# Reading a minibinder interface on IscA

A methionine juts from a loop of our target, offering its greasy side chain to the helix of a 65-residue minibinder. The target is IscA, an iron-binding protein of Fe-S cluster assembly, from Marinococcus.

Target sequence: MEITNGAKAVLEPLMEENNMDHLRVAVEEMEDSSQIGLVLQDPQENDQVVEANGIKVAVDNRVTDLMQDVTLDTQENDDGETQLVMAGLPEAE

Starting binder: SIPEDLREIALRIAKRRAGDNYEIELFPMKYEVGGELRDGVAAEVRKKDSDEPEHFLFYAPYEIN

The predicted pose of the binder on its target:
């Protein structure tokens, strides 16, 4: 899992404002699917904690392989505002 | 704009994580699968009537099974 300098510039202020040391990649359970969430949350039991570009990330152990090649990046929207992008998710089976 | 289905799901998740005493604001965002951008949603969560820190929640409707 990688984090670009642009994404770091977005994420670190949010973590500081919320007094959080970690991002967390969480799994959200729905009726007929499980989906990914990126949240400001402390590590949970059995998470794999990694560090990317100086940011600590707790990854739910169900998705550690999925997140291996994912990059948190940024892009500019039409208004010139910086927008967070989660890039590199594999195509669904 | 945020598709209505994504809005309802994101609000449910944000309220589940934040509880009843929070304000929730939704923003459109993107995620990339196989080189294609798809619509996602970000939620900013702030405790009502407080200077408490905000929570940031990103939701990508990506199936993992």
């Amino acid at each position: 899992m990688e984090i670009t300098n642009g994404a770091k510039a977005v994420l670190e202020p949010l973590m500081e404002e919320n007094n959080m040391d970690h991002l967390r990649v969480a799994v959200e359970e729905m009726e007929d699917s499980s989906q990914i969430g990126l949240v400001l949350q402390d590590p949970q039991e059995n998470d794999q904690v990694v560090e990317a570009n100086g940011i600590k990330v707790a990854v739910d152990n169900r998705v550690t392989d999925l997140m291996q090649d994912v990059t948190l990046d940024t892009q500019e929207n039409d208004d010139g505002e910086t927008q967070l992008v989660m890039a590199g998710l594999p195509e669904a089976e | 704009s945020i598709p209505e289905d994504l809005r309802e799901i994101a609000l449910r998740i944000a309220k589940r994580r934040a509880g009843d005493n929070y304000e929730i604001e939704l923003f459109p965002m993107k995620y990339e699968v196989g080189g294609e951008l798809r619509d996602g949603v970000a939620a900013e969560v702030r405790k009502k009537d407080s200077d408490e820190p905000e929570h940031f929640l990103f939701y990508a409707p990506y199936e993992i099974n």

Every structure here is modelled, and every verdict on binding is a computed judgment of the interface rather than a measurement. Substitutions are always in the binder, and each variant is compared with the current lead, the best design so far.

## 1. M29L and Y62W

Binder Met29, on strand 2, grazes the target, while loop residue Tyr62 nestles among target Ile36, Leu66, Leu89 and Pro90, hydrogen-bonding to the proline's backbone. Is the M29L/Y62W variant stronger or weaker than the start?

Prediction: Weaker. No reliable complex emerges. Tryptophan may fit the tyrosine's niche poorly, but either substitution could be responsible.

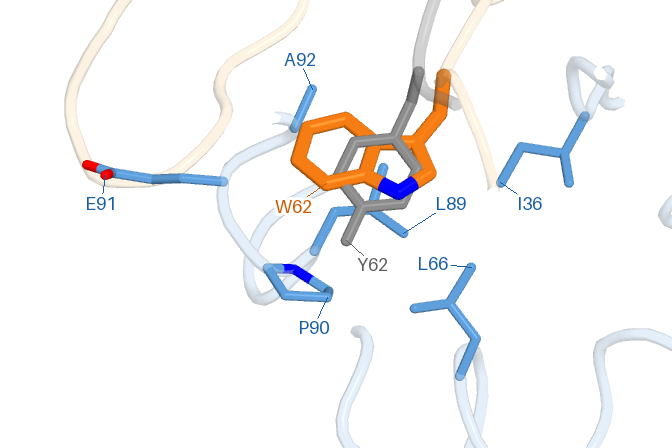
Y62W near target Ile36, Leu66, Leu89 and Pro90, with the old side chain gray, the new orange and target residues blue. The close-ups each come from a single predicted structure, whose polar contacts are dashed; the text follows the consensus of the predictions, so the two can differ.

## 2. Y31F and F58I

Binder Tyr31 touches target Met86 and Leu89; Phe58, on binder strand 4, touches target Leu38 and Met86. Do Y31F and F58I make a stronger binder?

Prediction: No, it binds about as well, so the lead stays. Phe31 keeps target Met86, and Ile58 keeps its packing and backbone bond with target Leu38, which apparently suffices.

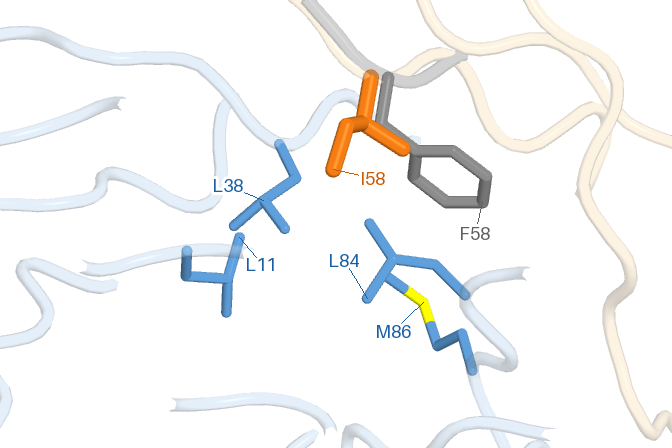
F58I among target Leu11, Leu38, Leu84 and Met86.

## 3. L37I and I64R

Binder Leu37, on strand 3, hardly reaches the target, whereas loop residue Ile64 lies against target Val27, Ser34, Ile36 and Val63. What do L37I and I64R do to the complex?

Prediction: They weaken it. The binder's placement becomes uncertain, plausibly because arginine brings charge into a largely nonpolar patch.

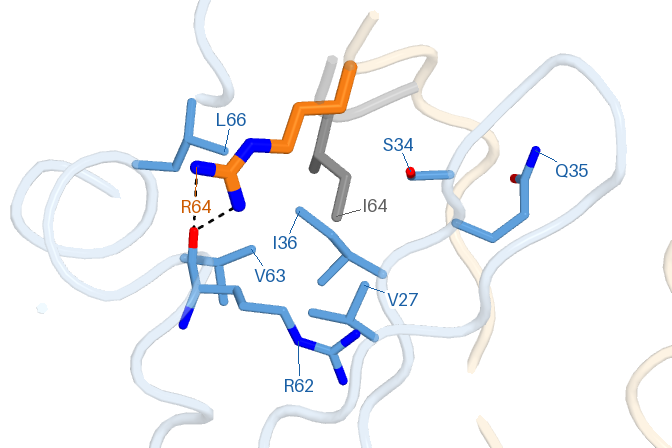
I64R near target Val27, Ser34, Ile36 and Val63.

## 4. K30Y and L57I

Binder Lys30 brushes the target strand around Gln83, and binder Leu57 rests on target Val39. Which describes K30Y/L57I, stronger or weaker?

Prediction: Stronger, and both substitutions carry forward. Tyr30 lies against target Gln83 and forms backbone hydrogen bonds with Leu84 and Met86, while Ile57 keeps target Val39. Both residues favor strands, so either may steady the pairing.

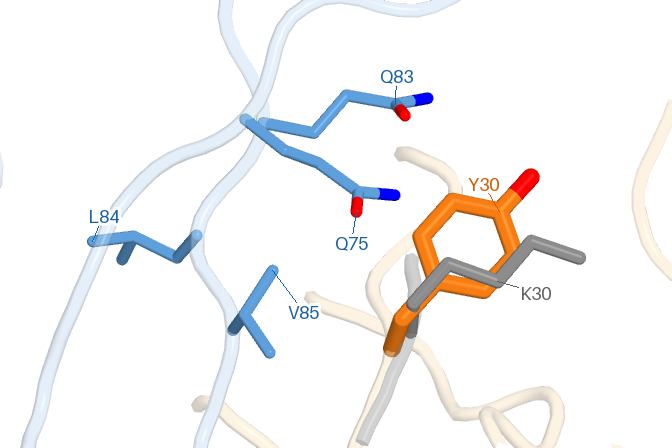
K30Y beside target Gln75, Gln83, Leu84 and Val85.

## 5. E54D and E63D

In the binder's loops, Glu54 hydrogen-bonds through its backbone to target Asn18, and Glu63 touches target Ser33. Is E54D/E63D a stronger binder?

Prediction: No, about equal, and the lead is unchanged. The shorter acids keep their charge and partners, suggesting that length matters little here.

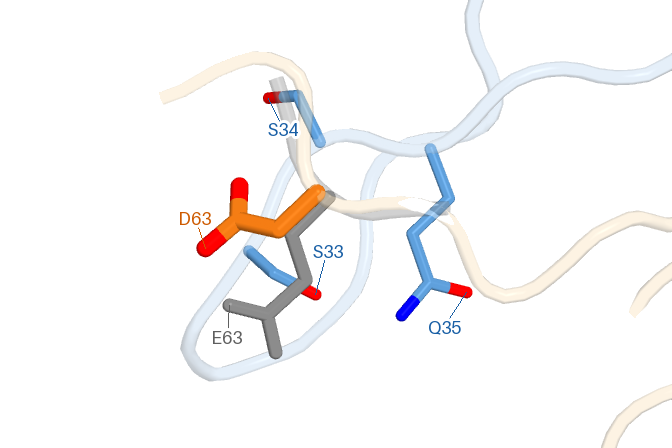
E63D beside target Ser33, Ser34 and Gln35.

## 6. F58V and E63V

Binder Phe58 now contacts target Leu38, Leu84 and Met86, and binder Glu63 still meets target Ser33. How do F58V and E63V affect the complex?

Prediction: They weaken it, leaving no dependable bound structure. Valine may be too small where isoleucine sufficed, or losing the acid may hurt.

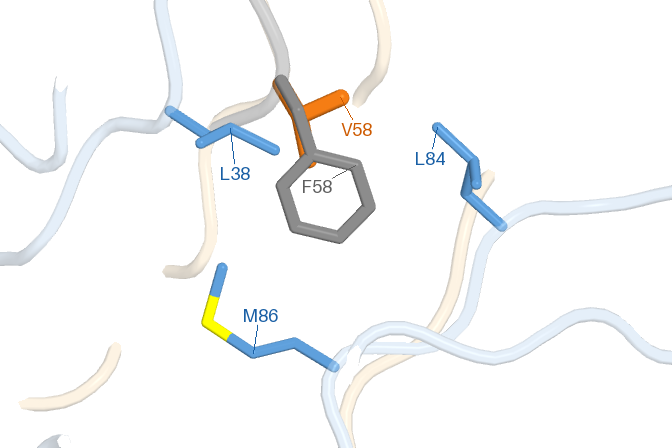
F58V near target Leu38, Leu84 and Met86.

## 7. A43M and F56I

Binder Ala43, on strand 3, has no lasting target contact; Phe56, on strand 4, meets target Leu14 and Leu40. Is A43M/F56I stronger or weaker than the current lead?

Prediction: Stronger, and it becomes the lead. Ile56 preserves those contacts, Met43 makes no steady ones, and binder Phe58 trades target Met86 for Leu11. The binder's sheet may settle differently, though neither substitution can be credited alone.

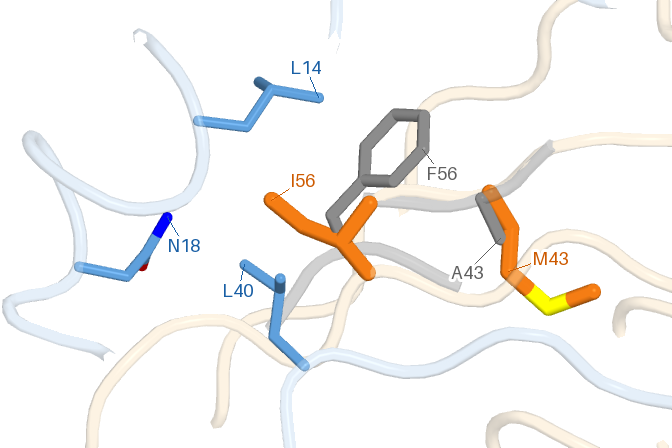
F56I and A43M, with target Leu14, Asn18 and Leu40.

## 8. A60V

Binder Ala60, on strand 4, pairs backbones with target Ile36. Does A60V bind more strongly?

Prediction: Yes, and it is kept. Valine retains the pairing and adds side-chain contact with target Ile36 and Met86, probably filling nonpolar space that alanine leaves empty.

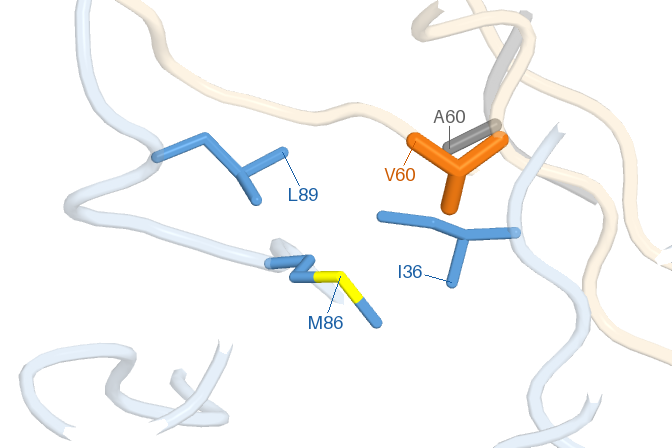
A60V among target Ile36, Met86 and Leu89.

## 9. R16H and Y30N

Arg16, on the binder's helix, forms a salt bridge with target Glu28, while binder Tyr30 pairs with target Leu84 and Met86. What do R16H and Y30N do to binding?

Prediction: They weaken it greatly. His16 loses the bridge and Asn30 only skims the target strand. Both losses probably contribute.

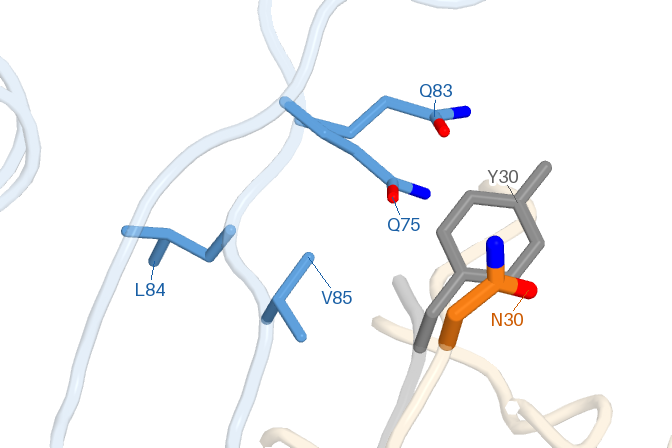
Y30N beside target Gln75, Gln83, Leu84 and Val85.

## 10. V33I and Y59M

Binder Val33 touches target Glu91; binder Tyr59 lies against target Glu28 and Gln35, hydrogen-bonding to the latter. Is V33I/Y59M stronger or weaker?

Prediction: Far weaker. Ile33 adds target Leu89, but Met59 scarcely reaches the target, and nearby binder residues lose contacts. A flat ring may be needed to support this end of strand 4.

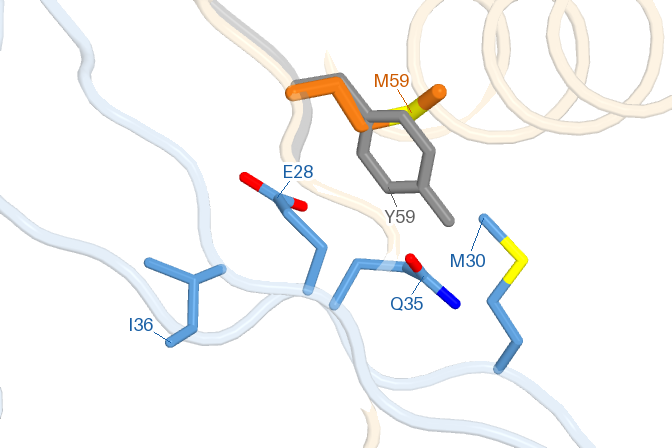
Y59M near target Glu28, Met30, Gln35 and Ile36.

## 11. E32D and P61K

Binder Glu32 pairs with the target backbone around Met86, its side chain hydrogen-bonding to the backbone of target Gly88. Binder Pro61, in a loop, grazes target Gln35. Is E32D/P61K a stronger binder?

Prediction: No, much weaker. Asp32 keeps the pairing but loses the side-chain bond, and Lys61 gains nothing. Shorter reach, lost proline rigidity or both could be responsible.

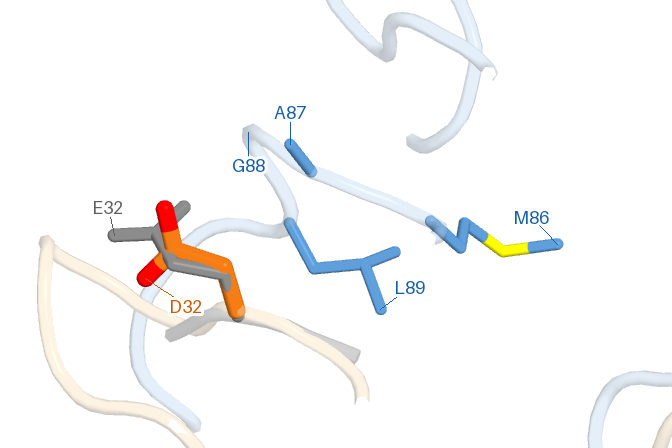
E32D beside target Met86, Ala87, Gly88 and Leu89.

## 12. I57T and F58Y

Binder Ile57 covers target Val39, and binder Phe58 sits among target Leu11, Leu38 and Leu84. What do I57T and F58Y do to the complex?

Prediction: They weaken it sharply. Thr57 keeps its partner, but Tyr58 loses target Leu11. Each puts a hydroxyl near nonpolar surface, where shedding water is probably costly.

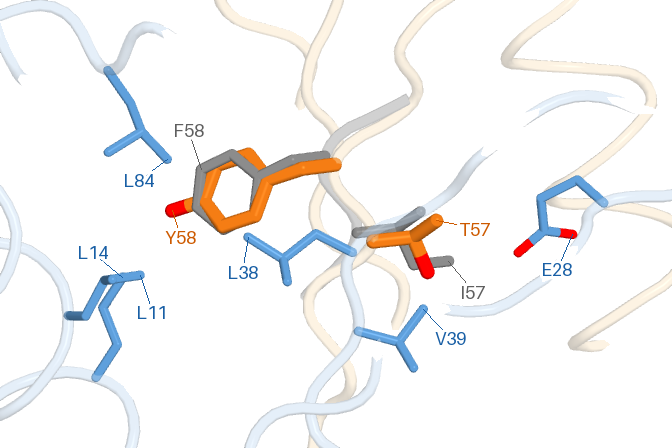
F58Y and I57T, with target Leu11, Leu38, Val39 and Leu84.

## 13. Y31F and E32K

Binder Tyr31 rests on target Met86 and Leu89, and binder Glu32 bonds to target Gly88. Which describes Y31F/E32K, stronger or weaker?

Prediction: Much weaker. Phe31 holds its partners, while Lys32 loses the bonds to target Gly88. Since Y31F is tolerated in variant 2, lysine is the likelier cause: unlike glutamate, its side chain cannot accept a hydrogen bond from a backbone amide.

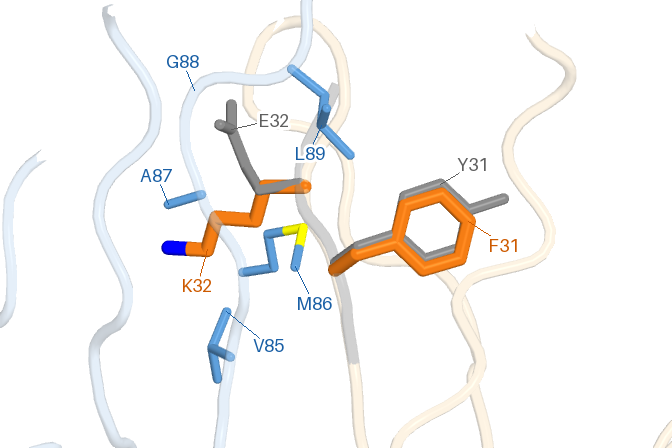
E32K and Y31F along target Val85 to Leu89.

## 14. L37Y and E63F

Binder Leu37 lightly brushes target Gln75 and Val85, and binder Glu63 meets target Ser33. Does L37Y/E63F bind more strongly?

Prediction: No, far more weakly. Tyr37 now rests on target Val85, Phe63 keeps its partner, and binder Ile64 loses target Gln35. These small shifts do not explain so large a drop.

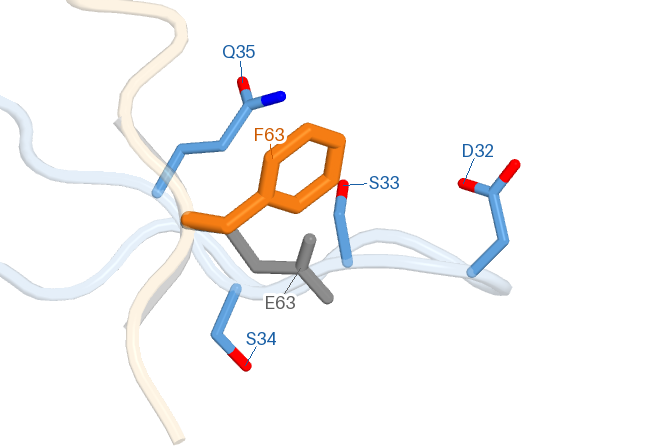
E63F beside target Asp32, Ser33, Ser34 and Gln35.

## 15. E54P and Y59F

Binder Glu54 now hardly meets target Asn18, while binder Tyr59 hydrogen-bonds to target Gln35. How do E54P and Y59F affect the complex?

Prediction: They strengthen it, and both are kept. Pro54 settles against target Asn18. Phe59 gives up the hydrogen bond but touches target Met30 alongside Glu28 and Gln35, and binder Phe58 gains target Leu14. A stiffer loop, better nonpolar packing or both may account for the gain.

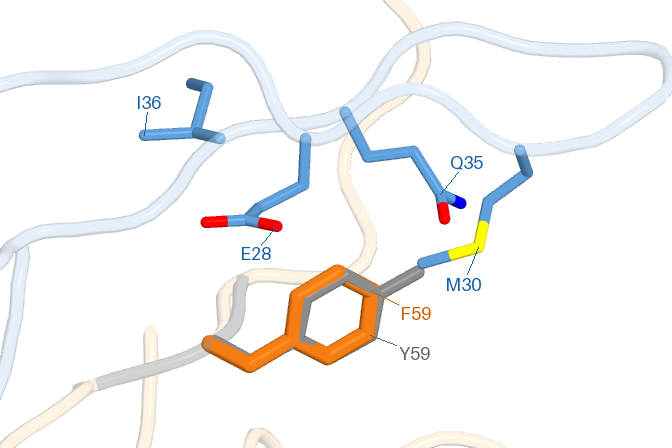
Y59F near target Glu28, Met30, Gln35 and Ile36.

## 16. P61I

Binder Pro61 makes only glancing contact with target Gln35. Is P61I stronger or weaker than the current lead?

Prediction: Far weaker. Ile61 does engage that glutamine, but binder Pro54, Phe58 and Phe59 lose target Asn18, Leu11 and Met30, respectively. Proline probably shapes the loop so that the preceding strand sits well.

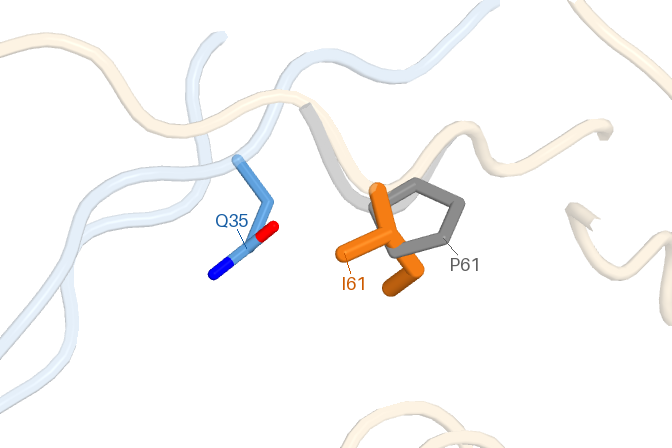
P61I beside target Gln35.

## What this target wants

The best design is variant 15, predicted to bind far better than the start. It carries K30Y, A43M, E54P, F56I, L57I, Y59F and A60V.

Final binder: SIPEDLREIALRIAKRRAGDNYEIELFPMYYEVGGELRDGVAMEVRKKDSDEPPHIIFFVPYEIN

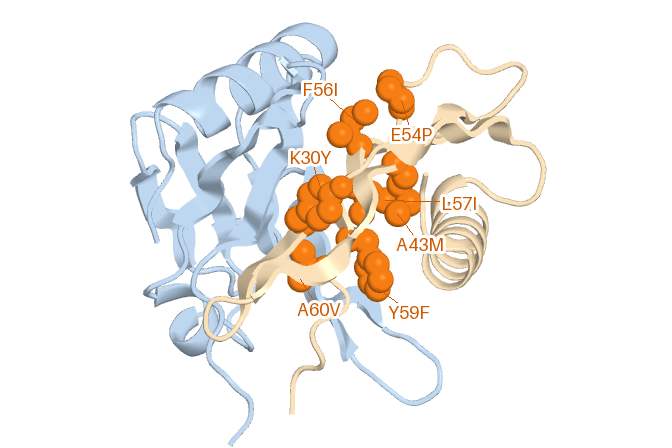
The final complex, with the target pale blue, the binder pale orange and side chains that differ from the start as orange spheres.

The predictions favor a binder that pairs its strands with target Ile36 to Leu40 and Leu84 to Leu89. On binder strand 4, they favor nonpolar side chains: isoleucine at 56 and 57, phenylalanine at 58 and 59, and valine at 60, the only gain tested in isolation. On strand 2, they favor tyrosine at 30, an aromatic ring at 31 and glutamate at 32 to reach target Gly88.

Around this core, the favored binder keeps Arg16 opposite target Glu28, Pro54 and Pro61 in its loops, an acid at 63, and Tyr62 and Ile64 against the nonpolar surface around target Ile36.

The clearest thing to avoid is replacing binder Pro61, however little it touches. With less certainty, because these substitutions come in pairs, the predictions also disfavor hydroxyls at 57 and 58, losing the ring at 59, shortening or reversing the acid at 32, nonpolar residues at 63 and arginine at 64.